Q: The target is a bacterial STAS domain-containing protein, with this sequence: MPEFSVTTEIRDQPRVVIVRTVGYIDDHAGEKIKKVVQALMEKGEKNFLFSFGGSPVINSTGIACLLEVCEEIGFSLQGKVAFCCLSKAIAEVFRMMGITSVYQIYDQEESALPGFSR

The starting minibinder is: DEQAIKLIQFFAKYLFDNVLKMFKDGEMDKKAKKKFIKLLKKLIKRGEKYPDDPKVKKAMKWFKKLLKILEQ

Predicted starting complex, target first:
């Protein structure tokens, strides 16, 4: 039974952390994402691309955790957040929540990277 | 702190309506409600840094109203 997982890759030019998830994004997953992101923020990373290609759905507690993380990145470090590889279900939830009005959404990881250059 | 004010406006404009709708529609369980309450308290603290900005003043009214609704 596959469990939720989070992996990261740091890219340069521009500098960004790609956060890749696999599995359902619920409160347990949201807390794992938060821990990983907070550790990287403490090491000085400011820019985060959430790549949800392995995650078919998100629930309300997952959304709350994700928004808490996004708040920390934006306010504490003046960092940037973007999303990519969203399932149709997650994209619909993000559109309904208004998230797509402030955060950029990309189809693929590589198309998102230039957005972090300014 | 133009970026901070823009983020405060985002959270006020979009989260108030959408989070309130989730709450009223019964789509917000107890854990999600606690996390949104925590987020609102953080946003209120962030907005206190810009007490005279009219956009922040408006946002603060919305944050406090939503917080009251969720805590009832």
């Amino acid at each position: 039974m596959p469990e939720f997982s989070v992996t990261t890759e740091i890219r340069d030019q521009p500098r960004v952390v790609i956060v890749r998830t696999v599995g359902y994004i619920d409160d347990h997953a949201g807390e794992k994402i938060k821990k990983v992101v907070q550790a990287l923020m403490e090491k000085g990373e400011k820019n985060f691309l959430f790549s949800f290609g392995g995650s078919p759905v998100i629930n309300s507690t997952g959304i709350a955790c994700l928004l808490e993380v996004c708040e920390e990145i934006g306010f504490s470090l003046q960092g940037k957040v973007a999303f990519c590889c969203l399932s149709k279900a997650i994209a619909e939830v993000f559109r309904m929540m208004g998230i797509t009005s402030v955060y950029q959404i990309y189809d693929q990881e590589e198309s998102a990277l230039p957005g972090f250059s300014r | 702190d133009e970026q901070a004010i823009k983020l405060i406006q985002f959270f006020a404009k979009y989260l108030f309506d959408n989070v309130l709708k989730m709450f009223k529609d019964g789509e917000m369980d107890k854990k999600a409600k606690k996390k949104f309450i925590k987020l609102l308290k953080k946003l209120i603290k962030r907005g206190e840094k810009y007490p005279d900005d009219p956009k922040v003043k408006k946002a603060m009214k919305w944050f406090k109203k939503l917080l009251k609704i969720l805590e009832q």

A: All structures and changes in binding described here are computed predictions, not measurements.

Q: Does K35R+K42Y compromise binding relative to the starting design?

A: Yes, it is predicted to, so the start remains the template, the best design so far. Binder Lys35 forms a salt bridge with target Glu31, and binder Lys42 with target Glu68 and Glu72. Arginine keeps its charge but tyrosine has none, which may matter on this acidic surface. The variant has no reliable pose, so its contacts are unknown.

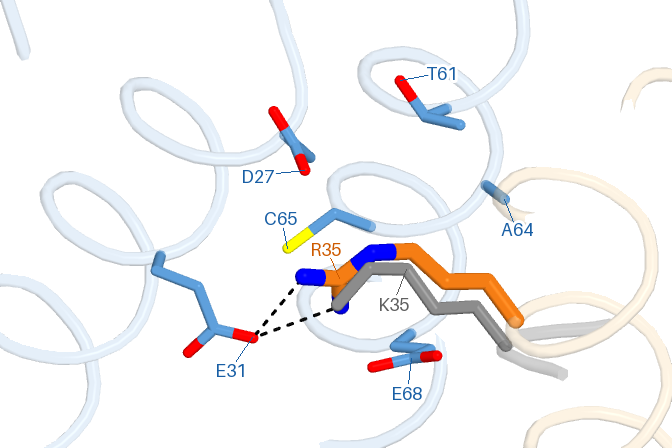
K35R near target Glu31, Ala64 and Cys65, with the old side chain gray, the new one orange and target residues blue. Dashes in these pictures mark polar contacts in a single prediction; a bond that most other predictions lack is treated as absent in the text.

Q: Does L7E+F10V+A32G impair binding?

A: Yes, modelled binding is impaired, with no dependable pose. In the template, Leu7 rests on target Gly74 and Phe75, Phe10 on target Ile99 and Val102, and Ala32 on target Ser60 and Thr61. Adding charge, shrinking a hydrophobic group and loosening a helix with glycine could each contribute.

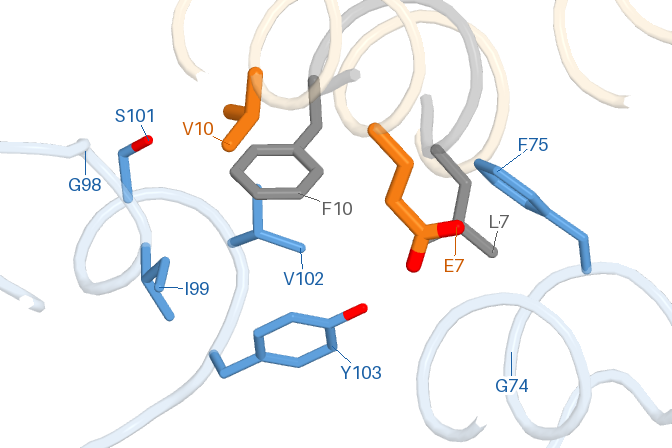
F10V and L7E near target Gly74, Phe75, Ile99 and Val102.

Q: What does F11K+D29E do to affinity?

A: It lowers predicted affinity and leaves the pose uncertain. Binder Phe11 lies against target Glu71 and Phe75, where lysine may be a poor substitute for a ring. Binder Asp29 only grazes target Thr61.

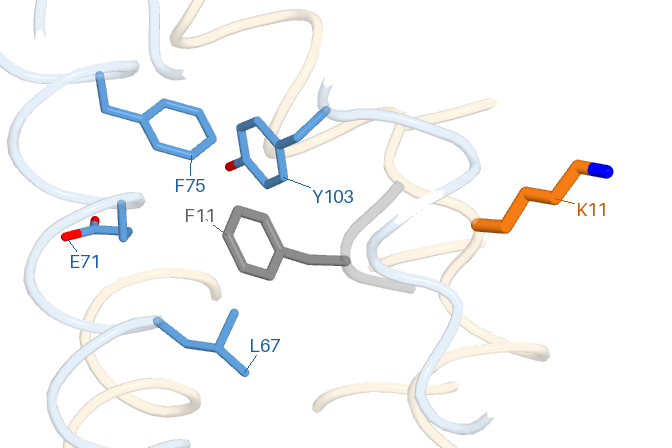
F11K, overlaid on the template's pose, near target Leu67, Glu71, Phe75 and Tyr103.

Q: Is the F36L+L39V variant a better binder than the template?

A: No, it is expected to be poorer. Binder Phe36 meets target Ala64, and binder Leu39 meets target Glu71. The smaller replacements may leave gaps, though no trustworthy pose shows this.

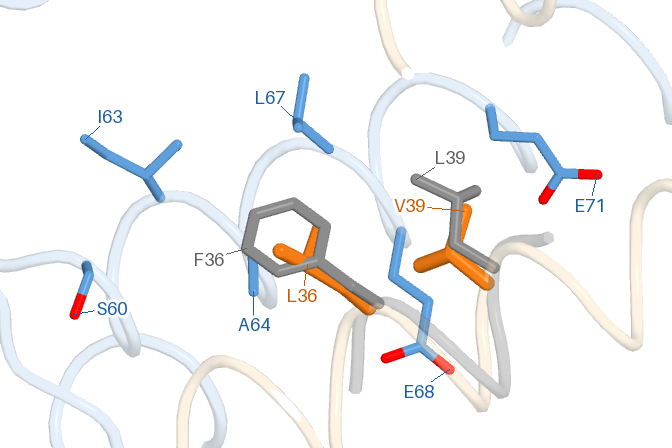
L39V and F36L near target Ala64, Leu67 and Glu71.

Q: Does K35Q+K42P compromise binding?

A: Yes, the prediction is worse, and the placement unresolved. Both swaps remove charges that pair with the target's glutamates, and proline probably also distorts the binder's second helix.

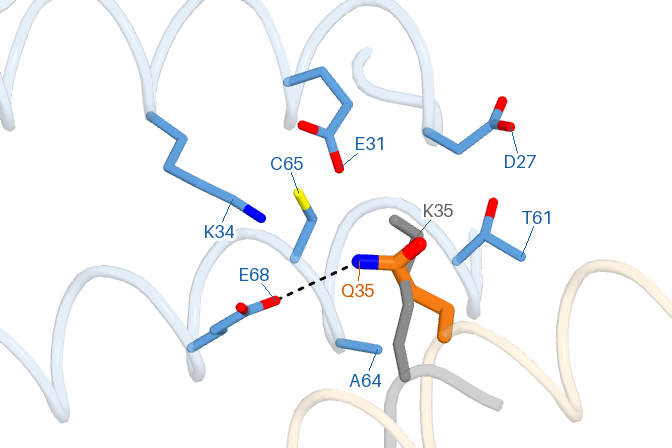
K35Q near target Asp27, Glu31, Ala64 and Cys65.

Q: Does Q3S+R46I impair binding?

A: Yes, computed binding weakens, without a settled pose. Binder Gln3 only brushes target Gln78 and Gly79. Binder Arg46, however, forms a salt bridge with target Glu71, lies on Phe75 and hydrogen bonds to Ser76. Isoleucine cannot supply those polar interactions.

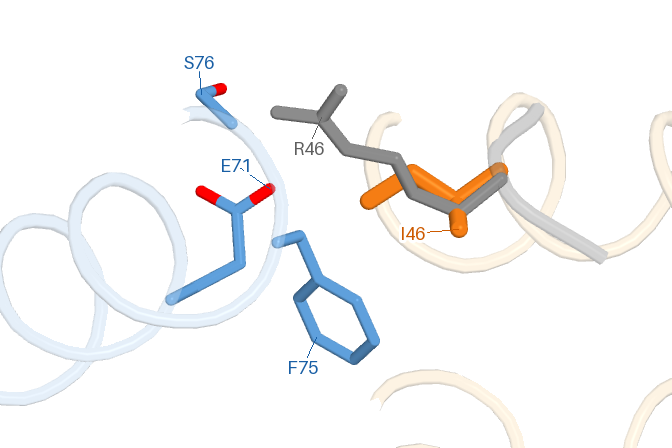
R46I near target Glu71, Phe75 and Ser76.

Q: How does N18Y+A32N affect affinity?

A: Predicted affinity falls. Binder Asn18 hydrogen bonds to the backbone of target Met97, and binder Ala32 sits against target Ser60 and Thr61. Larger side chains may crowd these spots, but the new pose is too uncertain to tell.

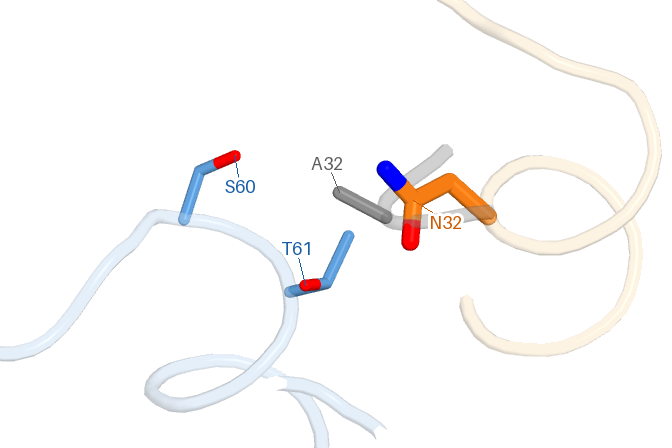
A32N near target Ser60 and Thr61.

Q: Does F11I+M22V make a better binder?

A: No, a poorer one in the model, with no clear placement. Isoleucine removes the ring lying against target Glu71 and Phe75, while valine shortens the side chain touching target Ser60. Their effects cannot be separated.

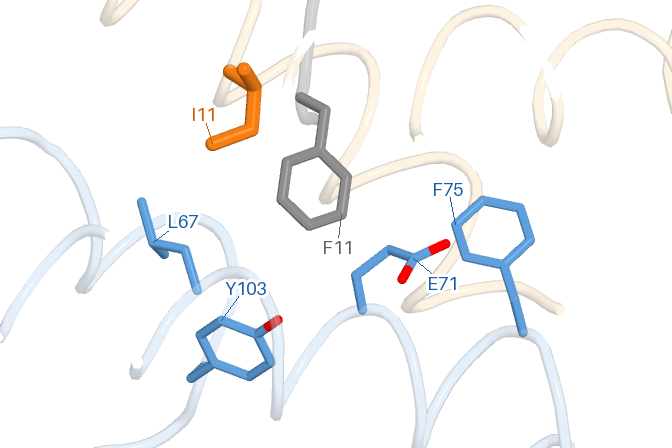
F11I near target Leu67, Glu71, Phe75 and Tyr103.

Q: Does V19F+D29A+R46M compromise binding?

A: Yes, predicted binding drops sharply, and no credible pose emerges. Methionine gives up binder Arg46's charge beside target Glu71. Binder Val19 and Asp29 have little or no target contact, so the contacts don't explain why the drop is so large.

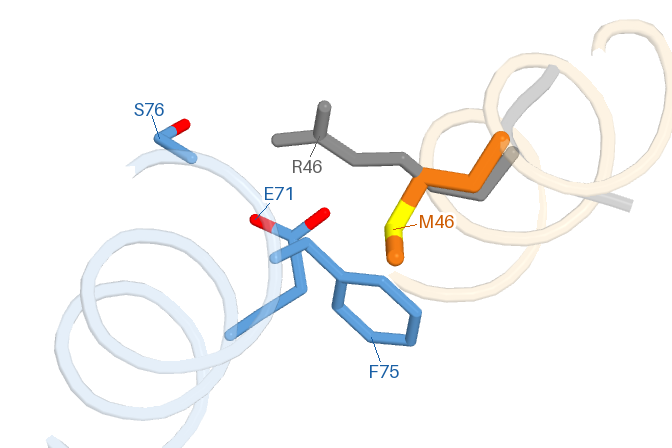
R46M, overlaid on the template's pose, near target Glu71, Phe75 and Ser76.

Q: Does L7F+Y14F impair binding?

A: Yes, binding is expected to suffer. Binder Leu7 fits against target Gly74 and Phe75, where a ring might be too bulky. Binder Tyr14, which loses its hydroxyl, only skims target Met97. Without a reliable pose, the cause stays open.

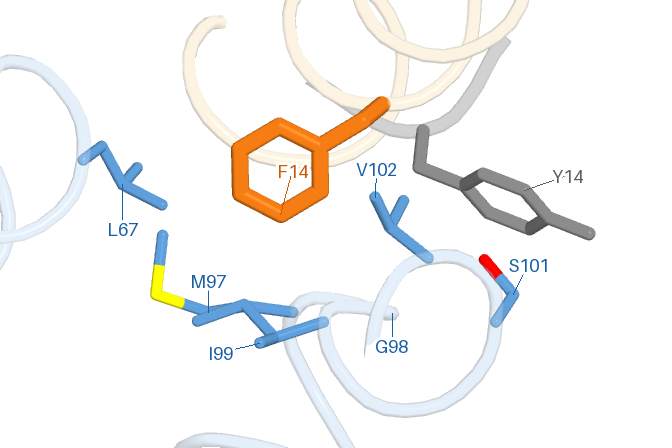
Y14F near target Leu67, Met97, Ile99 and Val102.

Q: What does E27Y+D29Y+K42R do to affinity?

A: Nothing meaningful; predicted affinity holds steady and the template stays. Binder Tyr29 settles on target Asn59 and Thr61, while Tyr27 finds no stable partner. Binder Arg42 trades lysine's salt bridges for one with target Glu71 and a hydrogen bond to Glu68's backbone, but approaches the like-charged target Lys34. Binder Lys38 loses target Glu68 as binder Leu39 picks it up. Gains and losses seem to cancel.

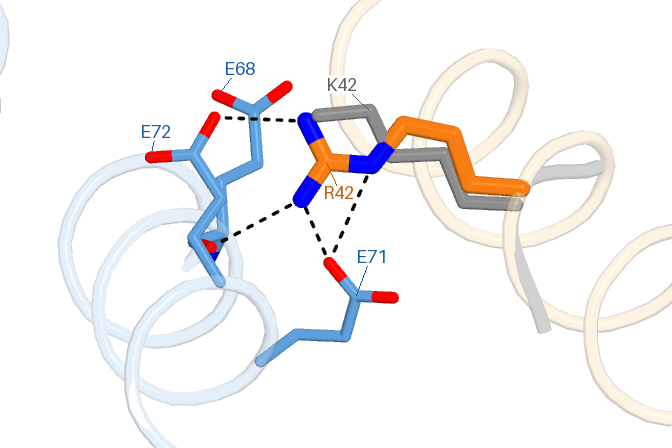
K42R near target Glu68, Glu71 and Glu72.

Q: Is F11Y+N18V+E27Q better than the template?

A: No, they are predicted to be on par, so these swaps are not kept. Binder Tyr11 retains the ring's packing and adds hydrogen bonds to target Tyr103 and the backbone of Leu67 and Glu71. Perhaps offsetting that, binder Val18 cannot hydrogen bond to target Met97, and binder Met22 leaves target Ser60. Binder Gln27, like the glutamate, hardly reaches Ser60.

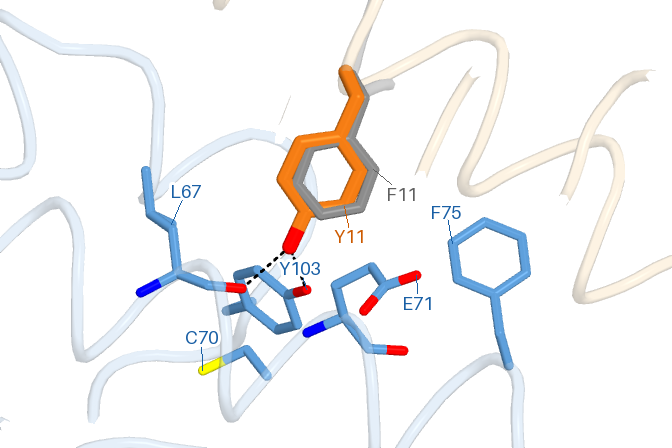
F11Y near target Leu67, Glu71, Phe75 and Tyr103.

Q: Does I8T+E27D+D29Y compromise binding?

A: Yes, modelled binding is weaker and the pose doubtful. Binder Ile8 leans on target Phe75, and threonine offers that ring less nonpolar surface. That is a plausible cause, since the other swaps alter loop residues with only marginal contact.

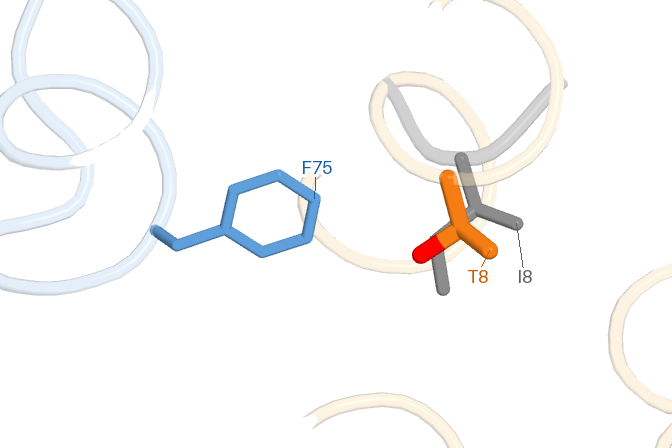
I8T beside target Phe75.

Q: Does I8P+E27Q impair binding?

A: Yes, it is predicted to, with no firm pose. Proline replaces the isoleucine on target Phe75 and may kink the binder's first helix. E27Q has already appeared in a neutral variant, making proline the likelier cause.

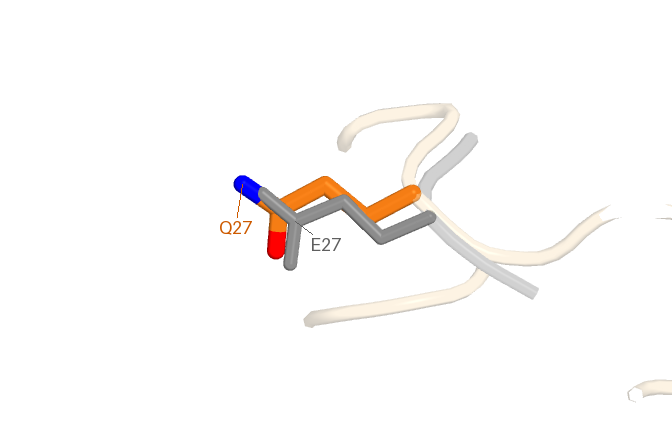
E27Q, with no target residue close enough to be drawn.

Q: What happens to affinity with A32G+F36S?

A: Computed affinity goes down, and the placement is unclear. Both swaps strip nonpolar bulk from the binder's second helix, where it meets target Ser60, Thr61 and Ala64, and both may make that helix less stable.

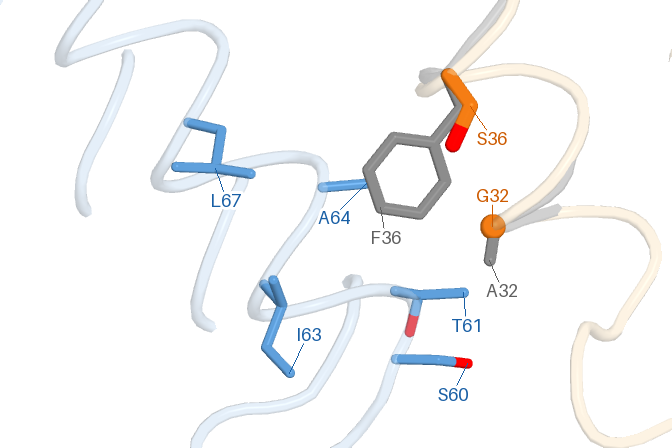
A32G and F36S, overlaid on the template's pose, near target Ser60, Thr61 and Ala64.

Q: Is E27S+R46L a better binder?

A: No, it is predicted to be poorer, and its pose is unreliable. Binder Glu27 has little contact to lose, whereas leucine forfeits Arg46's polar links to target Glu71 and Ser76. Nonpolar replacements for this arginine have consistently accompanied a decline, though always alongside other swaps.

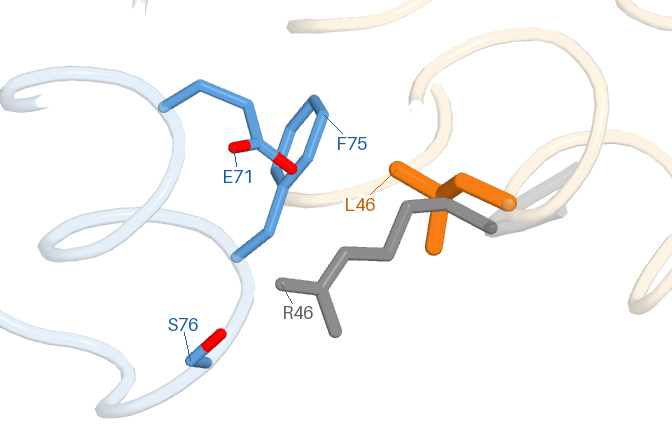
R46L near target Glu71, Phe75 and Ser76.

Q: Does F11Y+Y14M compromise binding?

A: No, it is a large predicted improvement and becomes the template. Binder Tyr11 now sits on target Leu67 and Tyr103, rather than Glu71 and Phe75, and hydrogen bonds to Tyr103 and Leu67's backbone. Where binder Tyr14 only skimmed target Met97, Met14 nestles among target Leu67, Gly98, Ile99 and Val102. Binder Leu39 also gains target Leu67. Flexible methionine seems to fit this hydrophobic patch better than a rigid ring, but neither swap appears alone, so they share the credit.

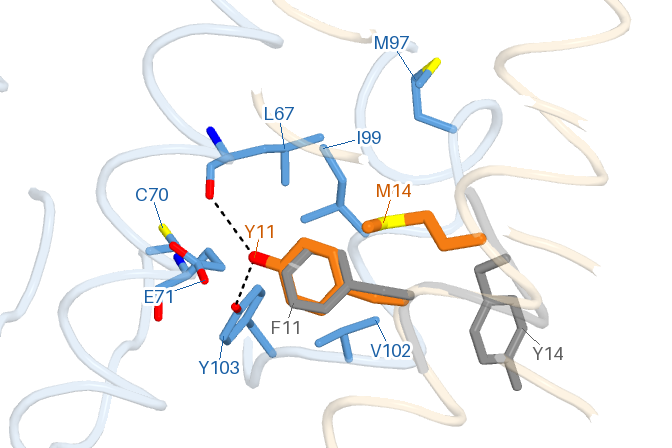
F11Y and Y14M near target Leu67, Ile99, Val102 and Tyr103.

Q: Does A4Q+M22V+E27F impair binding of this new template?

A: No, it improves predicted binding, and all three swaps carry forward. Binder Gln4 keeps alanine's contact with target Phe75 and adds a hydrogen bond to Gly74's backbone. Binder Val22 stays on target Met97 and exchanges Ser60 for Met96. Binder Phe27 covers target Asn59, Ser60, Val93 and Met96, with a backbone hydrogen bond to Ser60, and binder Phe36 gains target Leu67 and Met97.

Tyrosine at binder position 27 found no steady partner earlier, so the shorter Val22 may be making room for a ring, or tyrosine's hydroxyl may be unwelcome.

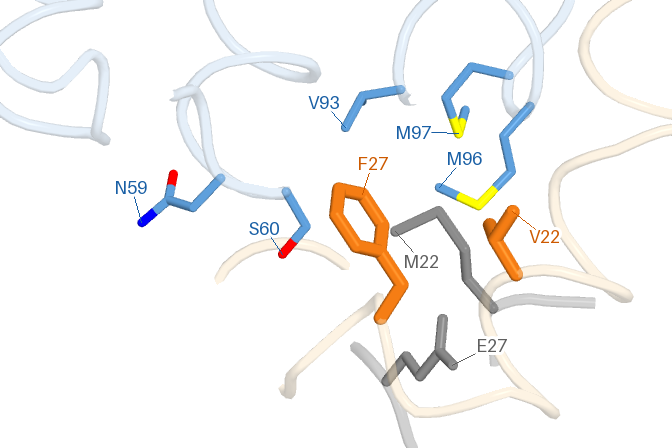
E27F and M22V near target Asn59, Ser60, Val93, Met96 and Met97.

Q: What does D1S+Y50F do to affinity?

A: It raises predicted affinity, giving a new template. Binder Ser1 hydrogen bonds to target Gln78 as aspartate did, without bringing negative charge to an acidic target. Binder Phe50 rests on target Phe75, whereas tyrosine had no lasting contact; losing the hydroxyl may let the rings approach. Other contacts shift too: binder Gln4 loses its bond to target Gly74, and binder Leu39 moves from target Glu71 to Glu68.

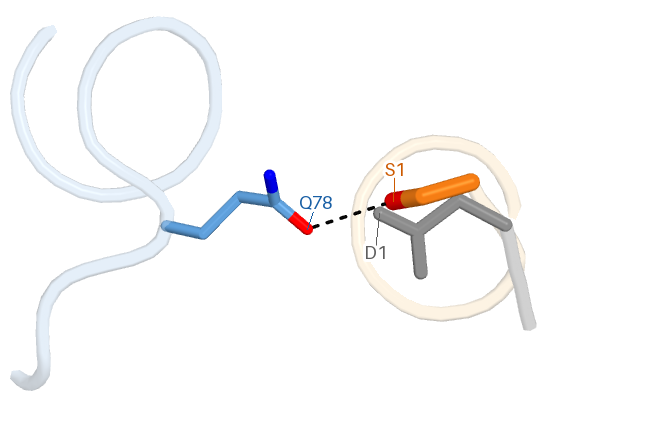
D1S beside target Gln78.

Q: Which design is best overall?

A: This last template, carrying D1S+A4Q+F11Y+Y14M+M22V+E27F+Y50F. It is predicted to bind far better than the start, with a confidently modelled interface. Its sequence is: SEQQIKLIQFYAKMLFDNVLKVFKDGFMDKKAKKKFIKLLKKLIKRGEKFPDDPKVKKAMKWFKKLLKILEQ

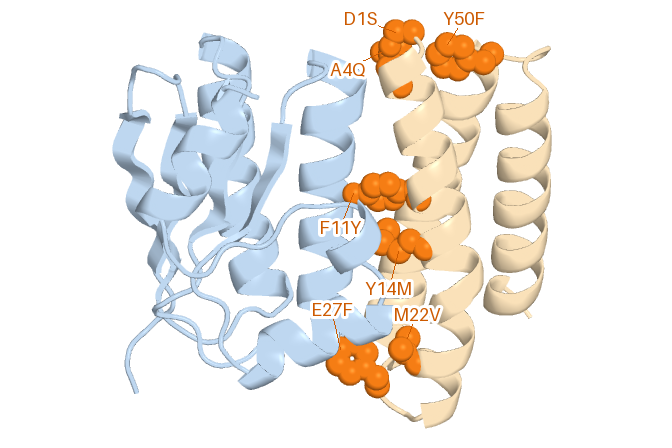
The final complex, with the target pale blue, the binder pale orange and side chains that differ from the start as orange spheres.

Q: What does this target want from a binder?

A: The predictions favor broad hydrophobic coverage beside a row of positive charges, though the evidence comes from combined swaps.

On the binder's first helix, they favor Tyr11, whose ring and hydroxyl both engage the target around Leu67 and Tyr103, and flexible, nonpolar Met14 against target Leu67, Ile99 and Val102, with binder Phe10 alongside. Binder Asn18 supplies a hydrogen bond to target Met97's backbone. Compact Val22 and aromatic Phe27 on the binder extend the coverage toward target Met96 and Val93. Target Phe75 is best surrounded by nonpolar surface, as from binder Leu7, Ile8 and Phe50.

On the second helix, they favor small Ala32 and bulky Phe36 and Leu39 along the target's helix from Ser60 to Glu68. Binder Lys31, Lys35, Lys38, Lys42 and Arg46 provide long, positive side chains for target Asp27, Glu31, Glu68 and Glu71.

The predictions argue against removing those charges, against shrinking the second helix's packing residues, against charged or polar side chains at binder positions 7 and 8, against losing the ring at 11, and against proline or glycine in the contacting helices.